# Reading a nanobody interface on a Halohasta protein

The target is a Halohasta protein, or possibly one domain of it, annotated as a Tat (twin-arginine translocation) pathway signal sequence. The binding site is a surface of beta strands and neighbouring loops.

Target sequence: MVRHPISRRSLLATTAAGVAGLAGCTSAGEGDCRTAFDGIATVDISSMEIYDIEAAAGQRLYLNFRRLDGPRASLSVFGPNEESLLRLQNVDRLERVFEVSEPGTYSVVTRNESTDGSGRWETTVTVYRGWCGDVF

Starting nanobody sequence: EVQLVESGGGLVQPGGSLRLSCAASGFTLSRRVMAWFRQAPGKEREFVAESFGRHVIGYGASVVGRFTMSRDDSKNTVYLQMNSLRAEDTAVYYCAANKRSGSSGKLDYWGQGTLVTVSS

The two are predicted to dock like this:
Amino acid sequence: MVRHPISRRSLLATTAAGVAGLAGCTSAGEGDCRTAFDGIATVDISSMEIYDIEAAAGQRLYLNFRRLDGPRASLSVFGPNEESLLRLQNVDRLERVFEVSEPGTYSVVTRNESTDGSGRWETTVTVYRGWCGDVF
Amino acid sequence: EVQLVESGGGLVQPGGSLRLSCAASGFTLSRRVMAWFRQAPGKEREFVAESFGRHVIGYGASVVGRFTMSRDDSKNTVYLQMNSLRAEDTAVYYCAANKRSGSSGKLDYWGQGTLVTVSS
Repeated sequence: MVRHPISRRSLLATTAAGVAGLAGCTSAGEGDCRTAFDGIATVDISSMEIYDIEAAAGQRLYLNFRRLDGPRASLSVFGPNEESLLRLQNVDRLERVFEVSEPGTYSVVTRNESTDGSGRWETTVTVYRGWCGDVF
Repeated sequence: EVQLVESGGGLVQPGGSLRLSCAASGFTLSRRVMAWFRQAPGKEREFVAESFGRHVIGYGASVVGRFTMSRDDSKNTVYLQMNSLRAEDTAVYYCAANKRSGSSGKLDYWGQGTLVTVSS
């Protein structure tokens, strides 16, 4: 599956949040709002997609999920120490914010538990501090 | 080198229990997808259980409530506790794992399998 990040730059270029180009890293002052991934996946029966997101303490993760076609998803979010932050079944769409207290790798897992066919699902994860115009 | 080695299969009577083990080498279980599948003669491979790290994220409909997946990080081993066994549970049971080099949960690594026979 090929993903193309949505550029936060189109909304924030005029505010000059101290970020050059598409988005900075998670360091203070370089990019307070970045798209960690955005894309559409086809997930086969009994298969899954795992999206690893690096985040620093004090950031937030905004998860936007929607089913475009096929079965609904099982949707889970795990923290760097495998903490369970979200576990939902039969998700058609979801918007959720997670506060980052433990820095490290967060994982969004979208799983096809159905027997009916492939799911076509769109997942966007945005990492930010404070405010993010693309999200709000 | 990645290896997955299943053990614990055997002959058991209906209603009995078995615990299968899958010893992993060449990687750690942290943040890894681990799974159990089974295949009976003449049938397609069937999903049994799947975990991400320490969290079991799914069971097959035919085994939910009877089978329990777990792990022991100190032994780098996952387990499948099988209770209330039935004749239809007879199969070769396989352990599998993803390759964490991408975003996919595709199961790239497979063990040799261990035979479970539920009979008499």

Numbering runs sequentially along each chain, without an antibody scheme. All structures and effects on binding here come from computer prediction, not measurement.

Every mutation is in the binder. Each variant is built on and compared with the reference, the best design up to that point.

## The CDR2 loop

Q: Binder Gly53 only grazes target Glu82. How does binding shift, if at all, with Gly53 to Asn?

A: Predicted binding hardly shifts, and the reference stays. Asn53 rests against target Glu82, but binder Arg31 loses several backbone hydrogen bonds, so gains and losses may cancel.

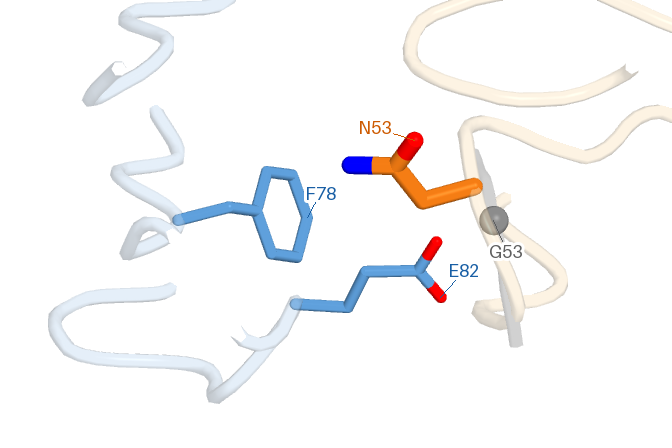
Gly53 to Asn near target Phe78 and Glu82, with the old side chain gray, the new one orange and target residues blue. Throughout, dashed lines are the polar contacts of just the one model drawn; the text goes by what most predictions agree on, which may be fewer bonds.

Q: His55 lies against target Phe78 and Glu82 and hydrogen-bonds to the latter's backbone. Does His55 to Gly improve, impair or maintain binding?

A: It is predicted to impair binding severely. Glycine just brushes target Phe78, and binder Arg54 loses a hydrogen bond too. The histidine ring probably both covers the surface and steadies the loop.

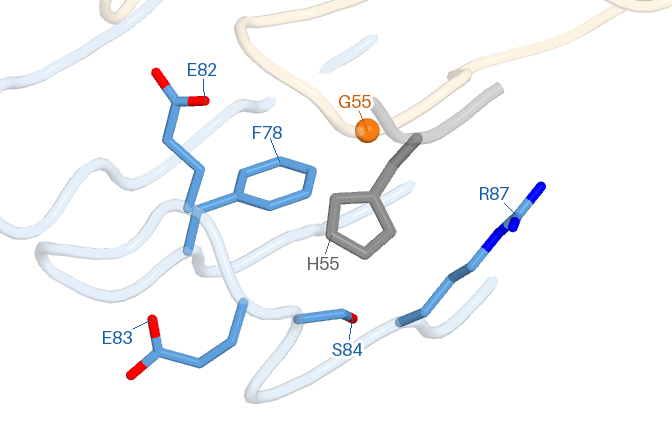
His55 to Gly, with target Phe78, Glu82 and Arg87.

Q: Ile57 sits against target Met48 and Arg111. Does Ile57 to Asp make the association less stable?

A: Yes, the modelled association is less stable. Asp57 forms a salt bridge with target Arg87 and a hydrogen bond with target Ser76, but gives up the isoleucine's packing, while binder Arg54 loses contacts. The new polar bonds apparently cannot repay those losses.

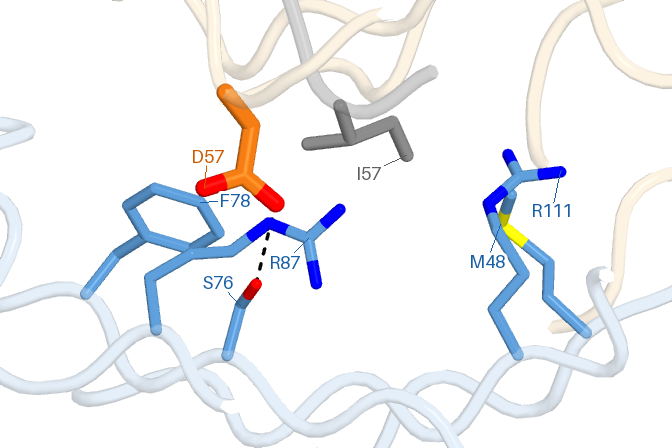
Ile57 to Asp, with target Met48, Ser76, Arg87 and Arg111.

Q: At that same contact with target Met48 and Arg111, how is binding affected by Ile57 to Thr?

A: Negatively, in the prediction. Threonine hydrogen-bonds to target Arg111 but no longer covers target Met48. It is branched like isoleucine, so the likely shortfall is nonpolar surface.

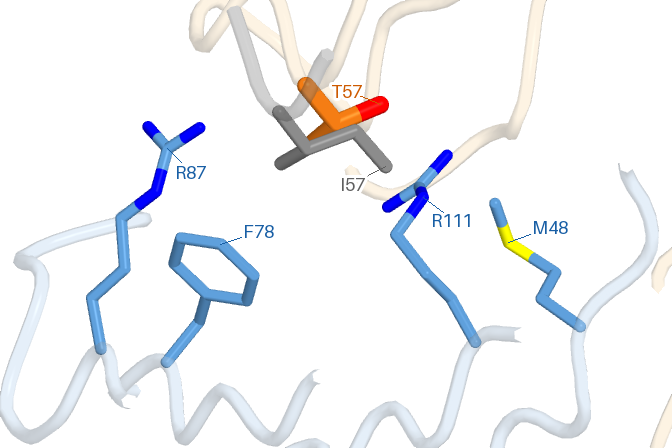
Ile57 to Thr, with target Met48 and Arg111.

Q: Ile57 still touches target Met48 and Arg111, while Asp108 in CDR3 has no lasting target contact. Is Ile57 to Met together with Asp108 to Gly an upgrade or a downgrade?

A: A predicted upgrade, and this variant becomes the reference. Met57 keeps the isoleucine's partners, reaches target Phe78 and adds a backbone hydrogen bond to target Arg111. Gly108 makes no steady contact. A longer, flexible nonpolar chain plausibly fits better, but neither mutation can take the credit alone.

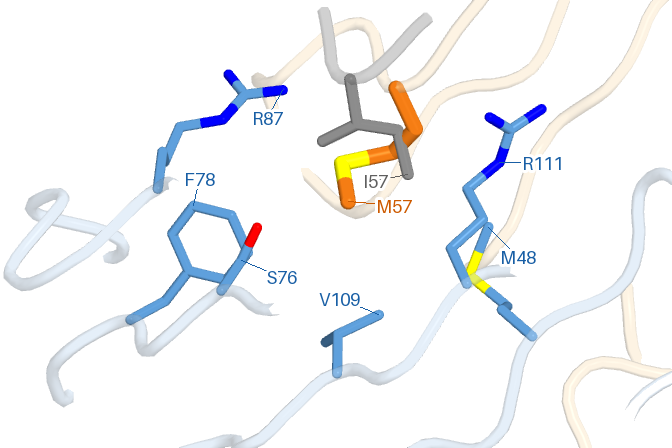
Ile57 to Met, with target Met48, Phe78 and Arg111.

## Across the three loops

Q: Leu107 in CDR3 has no consistent contact with the target. Which way does binding move with Leu107 to Tyr?

A: It is predicted to stay about level, so the reference is unchanged. Tyrosine also stays clear of the target, which probably leaves its ring little to contribute.

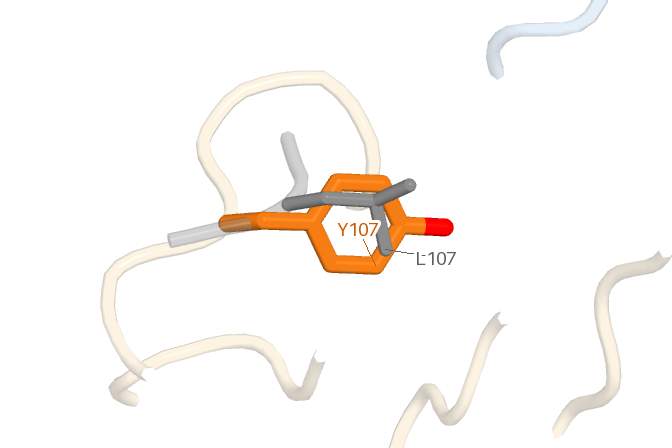
Leu107 to Tyr, with no target residue close enough to draw.

Q: Arg31 in CDR1 hydrogen-bonds to target Ser107 and the backbones of target Gly79, Pro80 and Thr105, and its own backbone bonds to target Glu82. What would you estimate for Arg31 to Tyr?

A: It likely impairs binding, by a large predicted margin. Tyrosine bonds to the backbones of target Gly79, Asn81 and Glu82, but drops the hydrogen bonds to target Pro80, Thr105 and Ser107. A rigid ring probably cannot replace arginine's flexible reach and fan of hydrogen-bond donors.

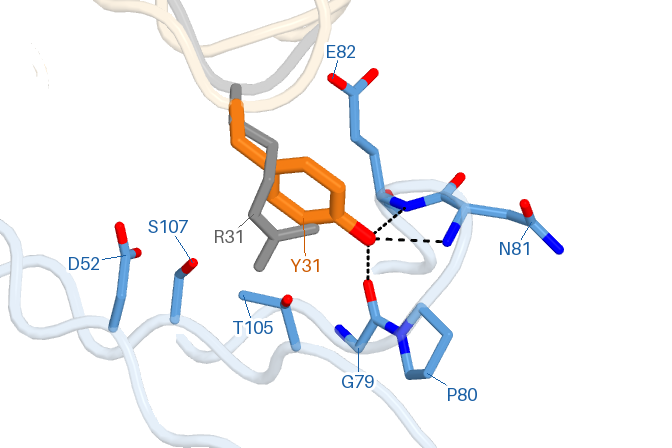
Arg31 to Tyr, with target Gly79, Pro80, Glu82, Thr105 and Ser107.

Q: Phe52 in CDR2 nestles among target Ile50, Phe78, Ser107 and Val109. Does Phe52 to Tyr destabilize the complex?

A: Yes, computed stability falls. Tyrosine keeps those neighbours and adds a hydrogen bond to target Ser107, so the contacts do not explain the drop. Burying a hydroxyl may cost at least as much as its bond returns.

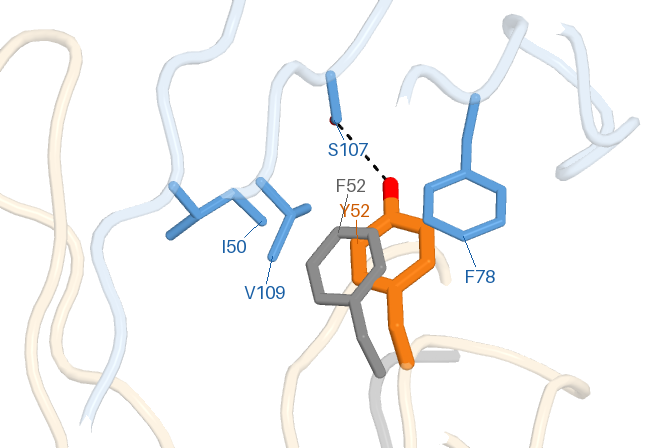
Phe52 to Tyr, with target Ile50, Phe78, Ser107 and Val109.

Q: Back at Arg31 and its bonds to target Gly79, Pro80, Thr105 and Ser107, what does Arg31 to Gln do to binding?

A: Predicted binding suffers. Gln31 retains only the hydrogen bonds involving target Glu82 and Thr105. Shorter and uncharged, it seems unable to span the same set of acceptors.

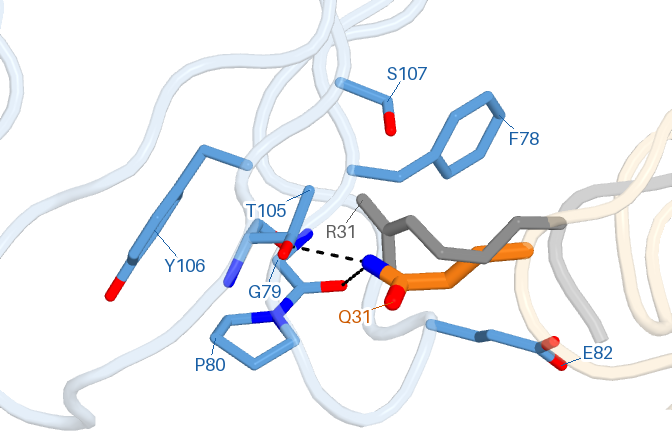
Arg31 to Gln, with target Gly79, Pro80, Glu82, Thr105 and Ser107.

## Around target Met48 and Arg111

Q: Met57 lies across target Met48, Phe78 and Arg111. Is Met57 to Ser a step up or down?

A: A large step down in predicted binding. The binder shifts its pose, and Ser57 offers only a backbone hydrogen bond to target Arg87. As with aspartate and threonine, a short polar side chain seems unable to fill this space.

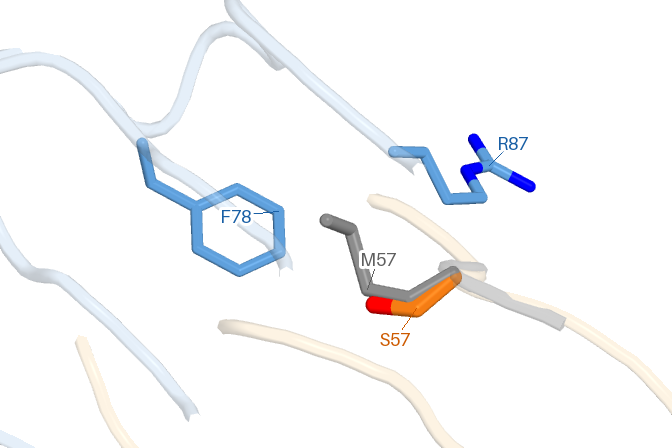
Met57 to Ser, with target Phe78 and Arg87 and the old binder laid onto the new pose.

Q: Met57 has those same partners, and Gly108 has none. How does binding shift with Met57 to Phe plus Gly108 to Asp?

A: It shifts downward in the model. Phe57 additionally touches target Arg87 and Val109 but lacks the backbone bond to target Arg111, and Asp108 stays out of contact. The ring may be too rigid, or the restored aspartate may be unfavorable; this variant cannot separate the two.

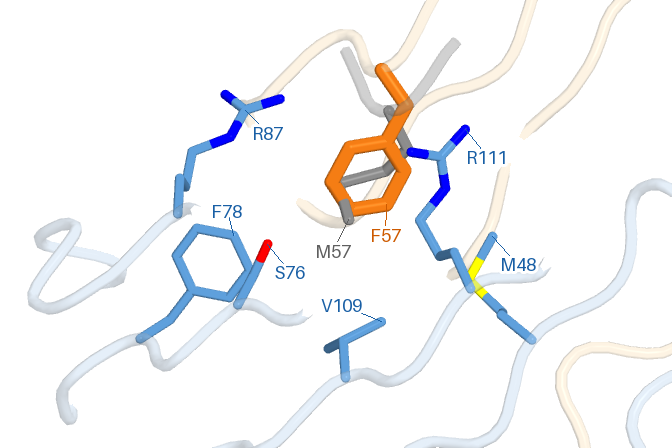
Met57 to Phe, with target Met48, Phe78, Arg87, Val109 and Arg111.

Q: Glu50 in CDR2 leans on target Met48 and forms a salt bridge with target Arg111. Does Glu50 to Asp help, hurt or maintain binding?

A: It is predicted to help, and becomes part of the reference. Asp50 keeps the salt bridge and lets go of target Met48. In CDR3, binder Asn98 now meets target Ile50, binder Arg100 meets target Asp52, and binder Ser103 moves its backbone pairing from target Ile50 to Asp52. The shorter acid may give that loop room to settle.

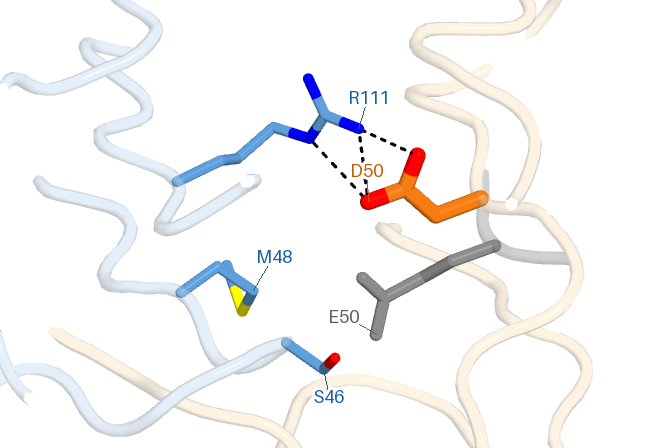
Glu50 to Asp, with target Ser46, Met48 and Arg111.

## CDR2 and CDR3 around target Ile50

Q: Phe52 now contacts target Ile50, Phe78 and Ser107. Is the association less stable with Phe52 to Leu?

A: Yes, far less stable by prediction. Leucine still touches target Ile50 and Phe78 but misses target Ser107, and nearby contacts loosen. Being nonpolar appears insufficient here without the breadth of an aromatic ring.

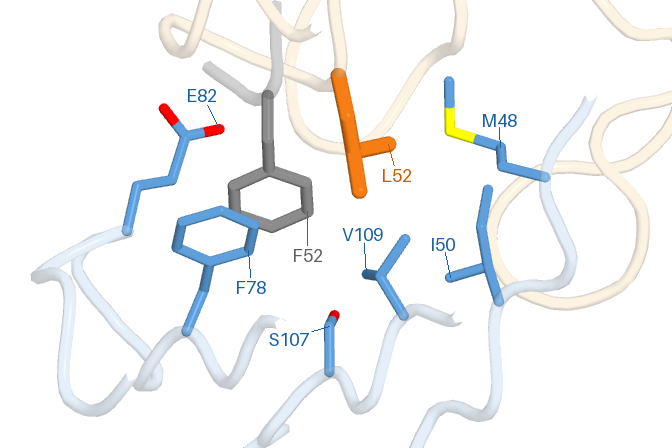
Phe52 to Leu, with target Ile50, Phe78 and Ser107.

Q: Gly105 pairs backbone to backbone with target Ile50, and Lys106 skims target Met48 and Glu49. How is binding affected by Gly105 to Leu with Lys106 to Arg?

A: Adversely, according to the model. Neither new residue holds a target contact, and binder Asn98 and Arg100 lose packing as well. Added bulk may push CDR3 off the strand, though the effect cannot be assigned to either mutation.

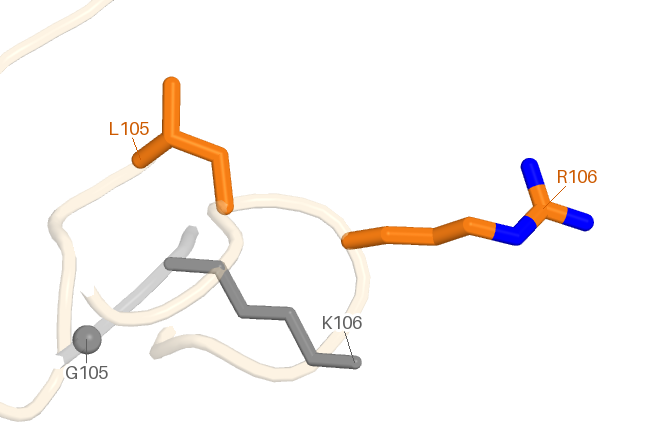
Gly105 to Leu and Lys106 to Arg, with the old binder laid onto the new pose and no target residue near enough to draw.

Q: In the current reference, Leu107 touches target Met48. Is Leu107 to Tyr an upgrade or a downgrade here?

A: A computed upgrade, and it is carried forward. Tyr107 lies against target Met48, and binder Phe52 gains contact with target Glu82. Aromatic rings pair well with methionine. The same mutation was neutral earlier, probably because this position did not reach the target before Glu50 became Asp.

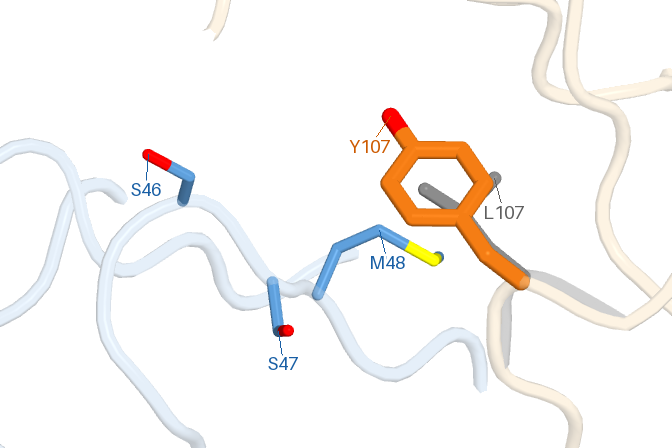
Leu107 to Tyr, with target Ser46, Ser47 and Met48.

Q: Phe52 now sits among target Ile50, Phe78, Glu82 and Ser107. Does binding shift with Phe52 to Tyr in this setting?

A: Not appreciably in the prediction, so phenylalanine stays. The hydroxyl again bonds to target Ser107, while binder Arg31 loses its hydrogen bonds to that residue and to target Gly79 and Thr105. This looks like a trade, and in neither setting does the hydroxyl bring a net gain.

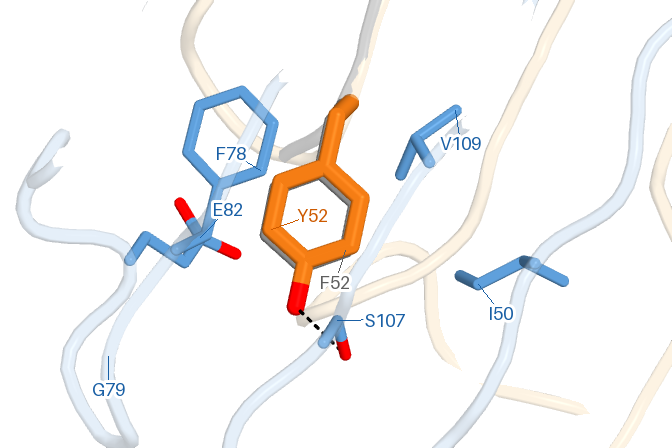
Phe52 to Tyr, with target Ile50, Phe78, Glu82 and Ser107.

Q: Ser104 in CDR3 rests against target Tyr51. Does Ser104 to Met improve, impair or maintain binding?

A: It is expected to maintain binding, and the reference holds. Methionine touches the same tyrosine and finds no new partner, suggesting that extra length is tolerated but unused.

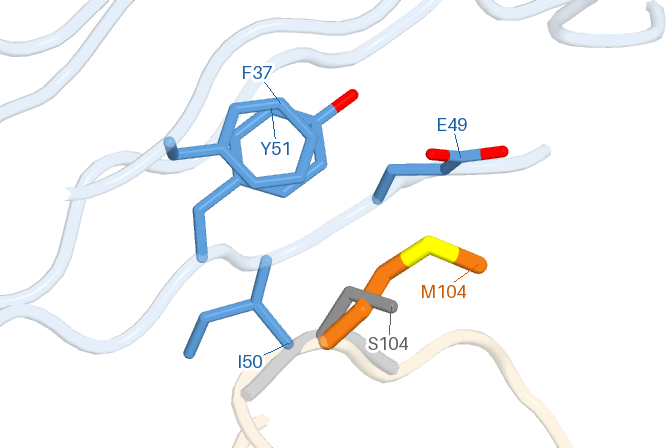
Ser104 to Met, with target Glu49, Ile50 and Tyr51.

Q: Gly105 still shares backbone hydrogen bonding with target Ile50. Does Gly105 to Ile make the complex less stable?

A: Yes, predicted stability declines, and the mutation is not kept. Isoleucine touches target Met48 and Ile50, but the backbone pairing disappears and the pose shifts. Together with the leucine variant, this suggests that a bulky side chain prevents the close approach glycine allows.

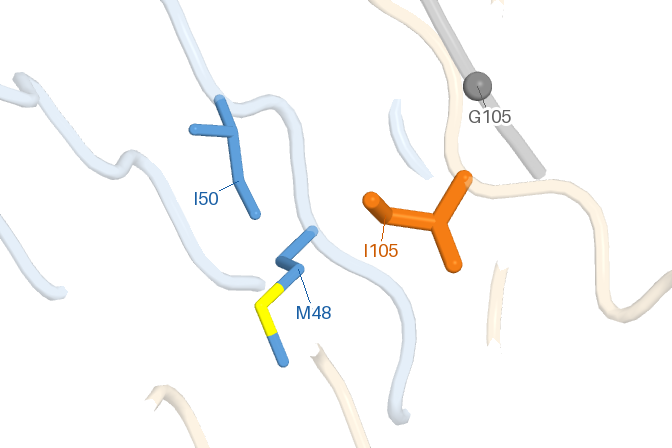
Gly105 to Ile, with target Met48 and Ile50 and the old binder laid onto the new pose.

## The whole interface

The best design carries Glu50 to Asp, Ile57 to Met, Leu107 to Tyr and Asp108 to Gly. Its predicted binding is far better than that of the starting nanobody, and its interface is modelled with confidence.

Final sequence: EVQLVESGGGLVQPGGSLRLSCAASGFTLSRRVMAWFRQAPGKEREFVADSFGRHVMGYGASVVGRFTMSRDDSKNTVYLQMNSLRAEDTAVYYCAANKRSGSSGKYGYWGQGTLVTVSS

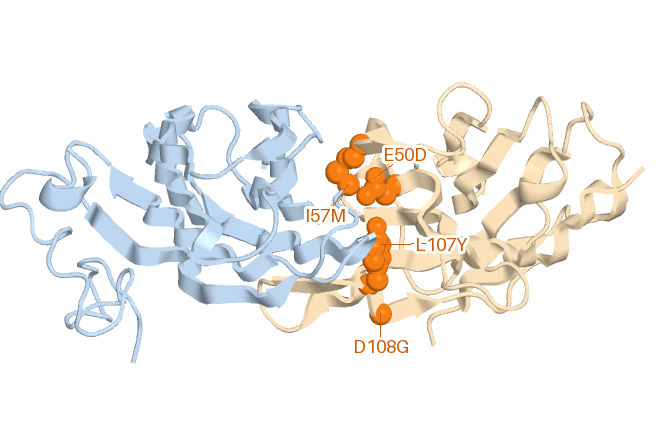
The final complex, with the target pale blue, the binder pale orange and side chains that differ from the start as orange spheres.

The predictions favor a nonpolar centre with well-placed polar contacts around it. Over target Ile50 and Phe78, they favor an aromatic ring at binder position 52, with phenylalanine the safest choice. Beside it, they favor a long, flexible nonpolar chain at 57, although methionine's gain is seen only together with Gly108.

Around the target loop from Gly79 to Glu82, they favor binder Arg31 for its hydrogen bonds and binder His55 for its ring and backbone contact. Binder Asp50 suits target Arg111, and with it in place, binder Tyr107 suits target Met48. Glycine at binder position 105 preserves backbone pairing with the target strand, while positions 53 and 104 tolerate the mutations tried.

The predictions disfavor short polar residues at binder position 57, leucine at 52, glycine at 55, tyrosine or glutamine at 31, and bulk at 105. They give little reward to a new hydrogen bond or salt bridge that costs existing packing.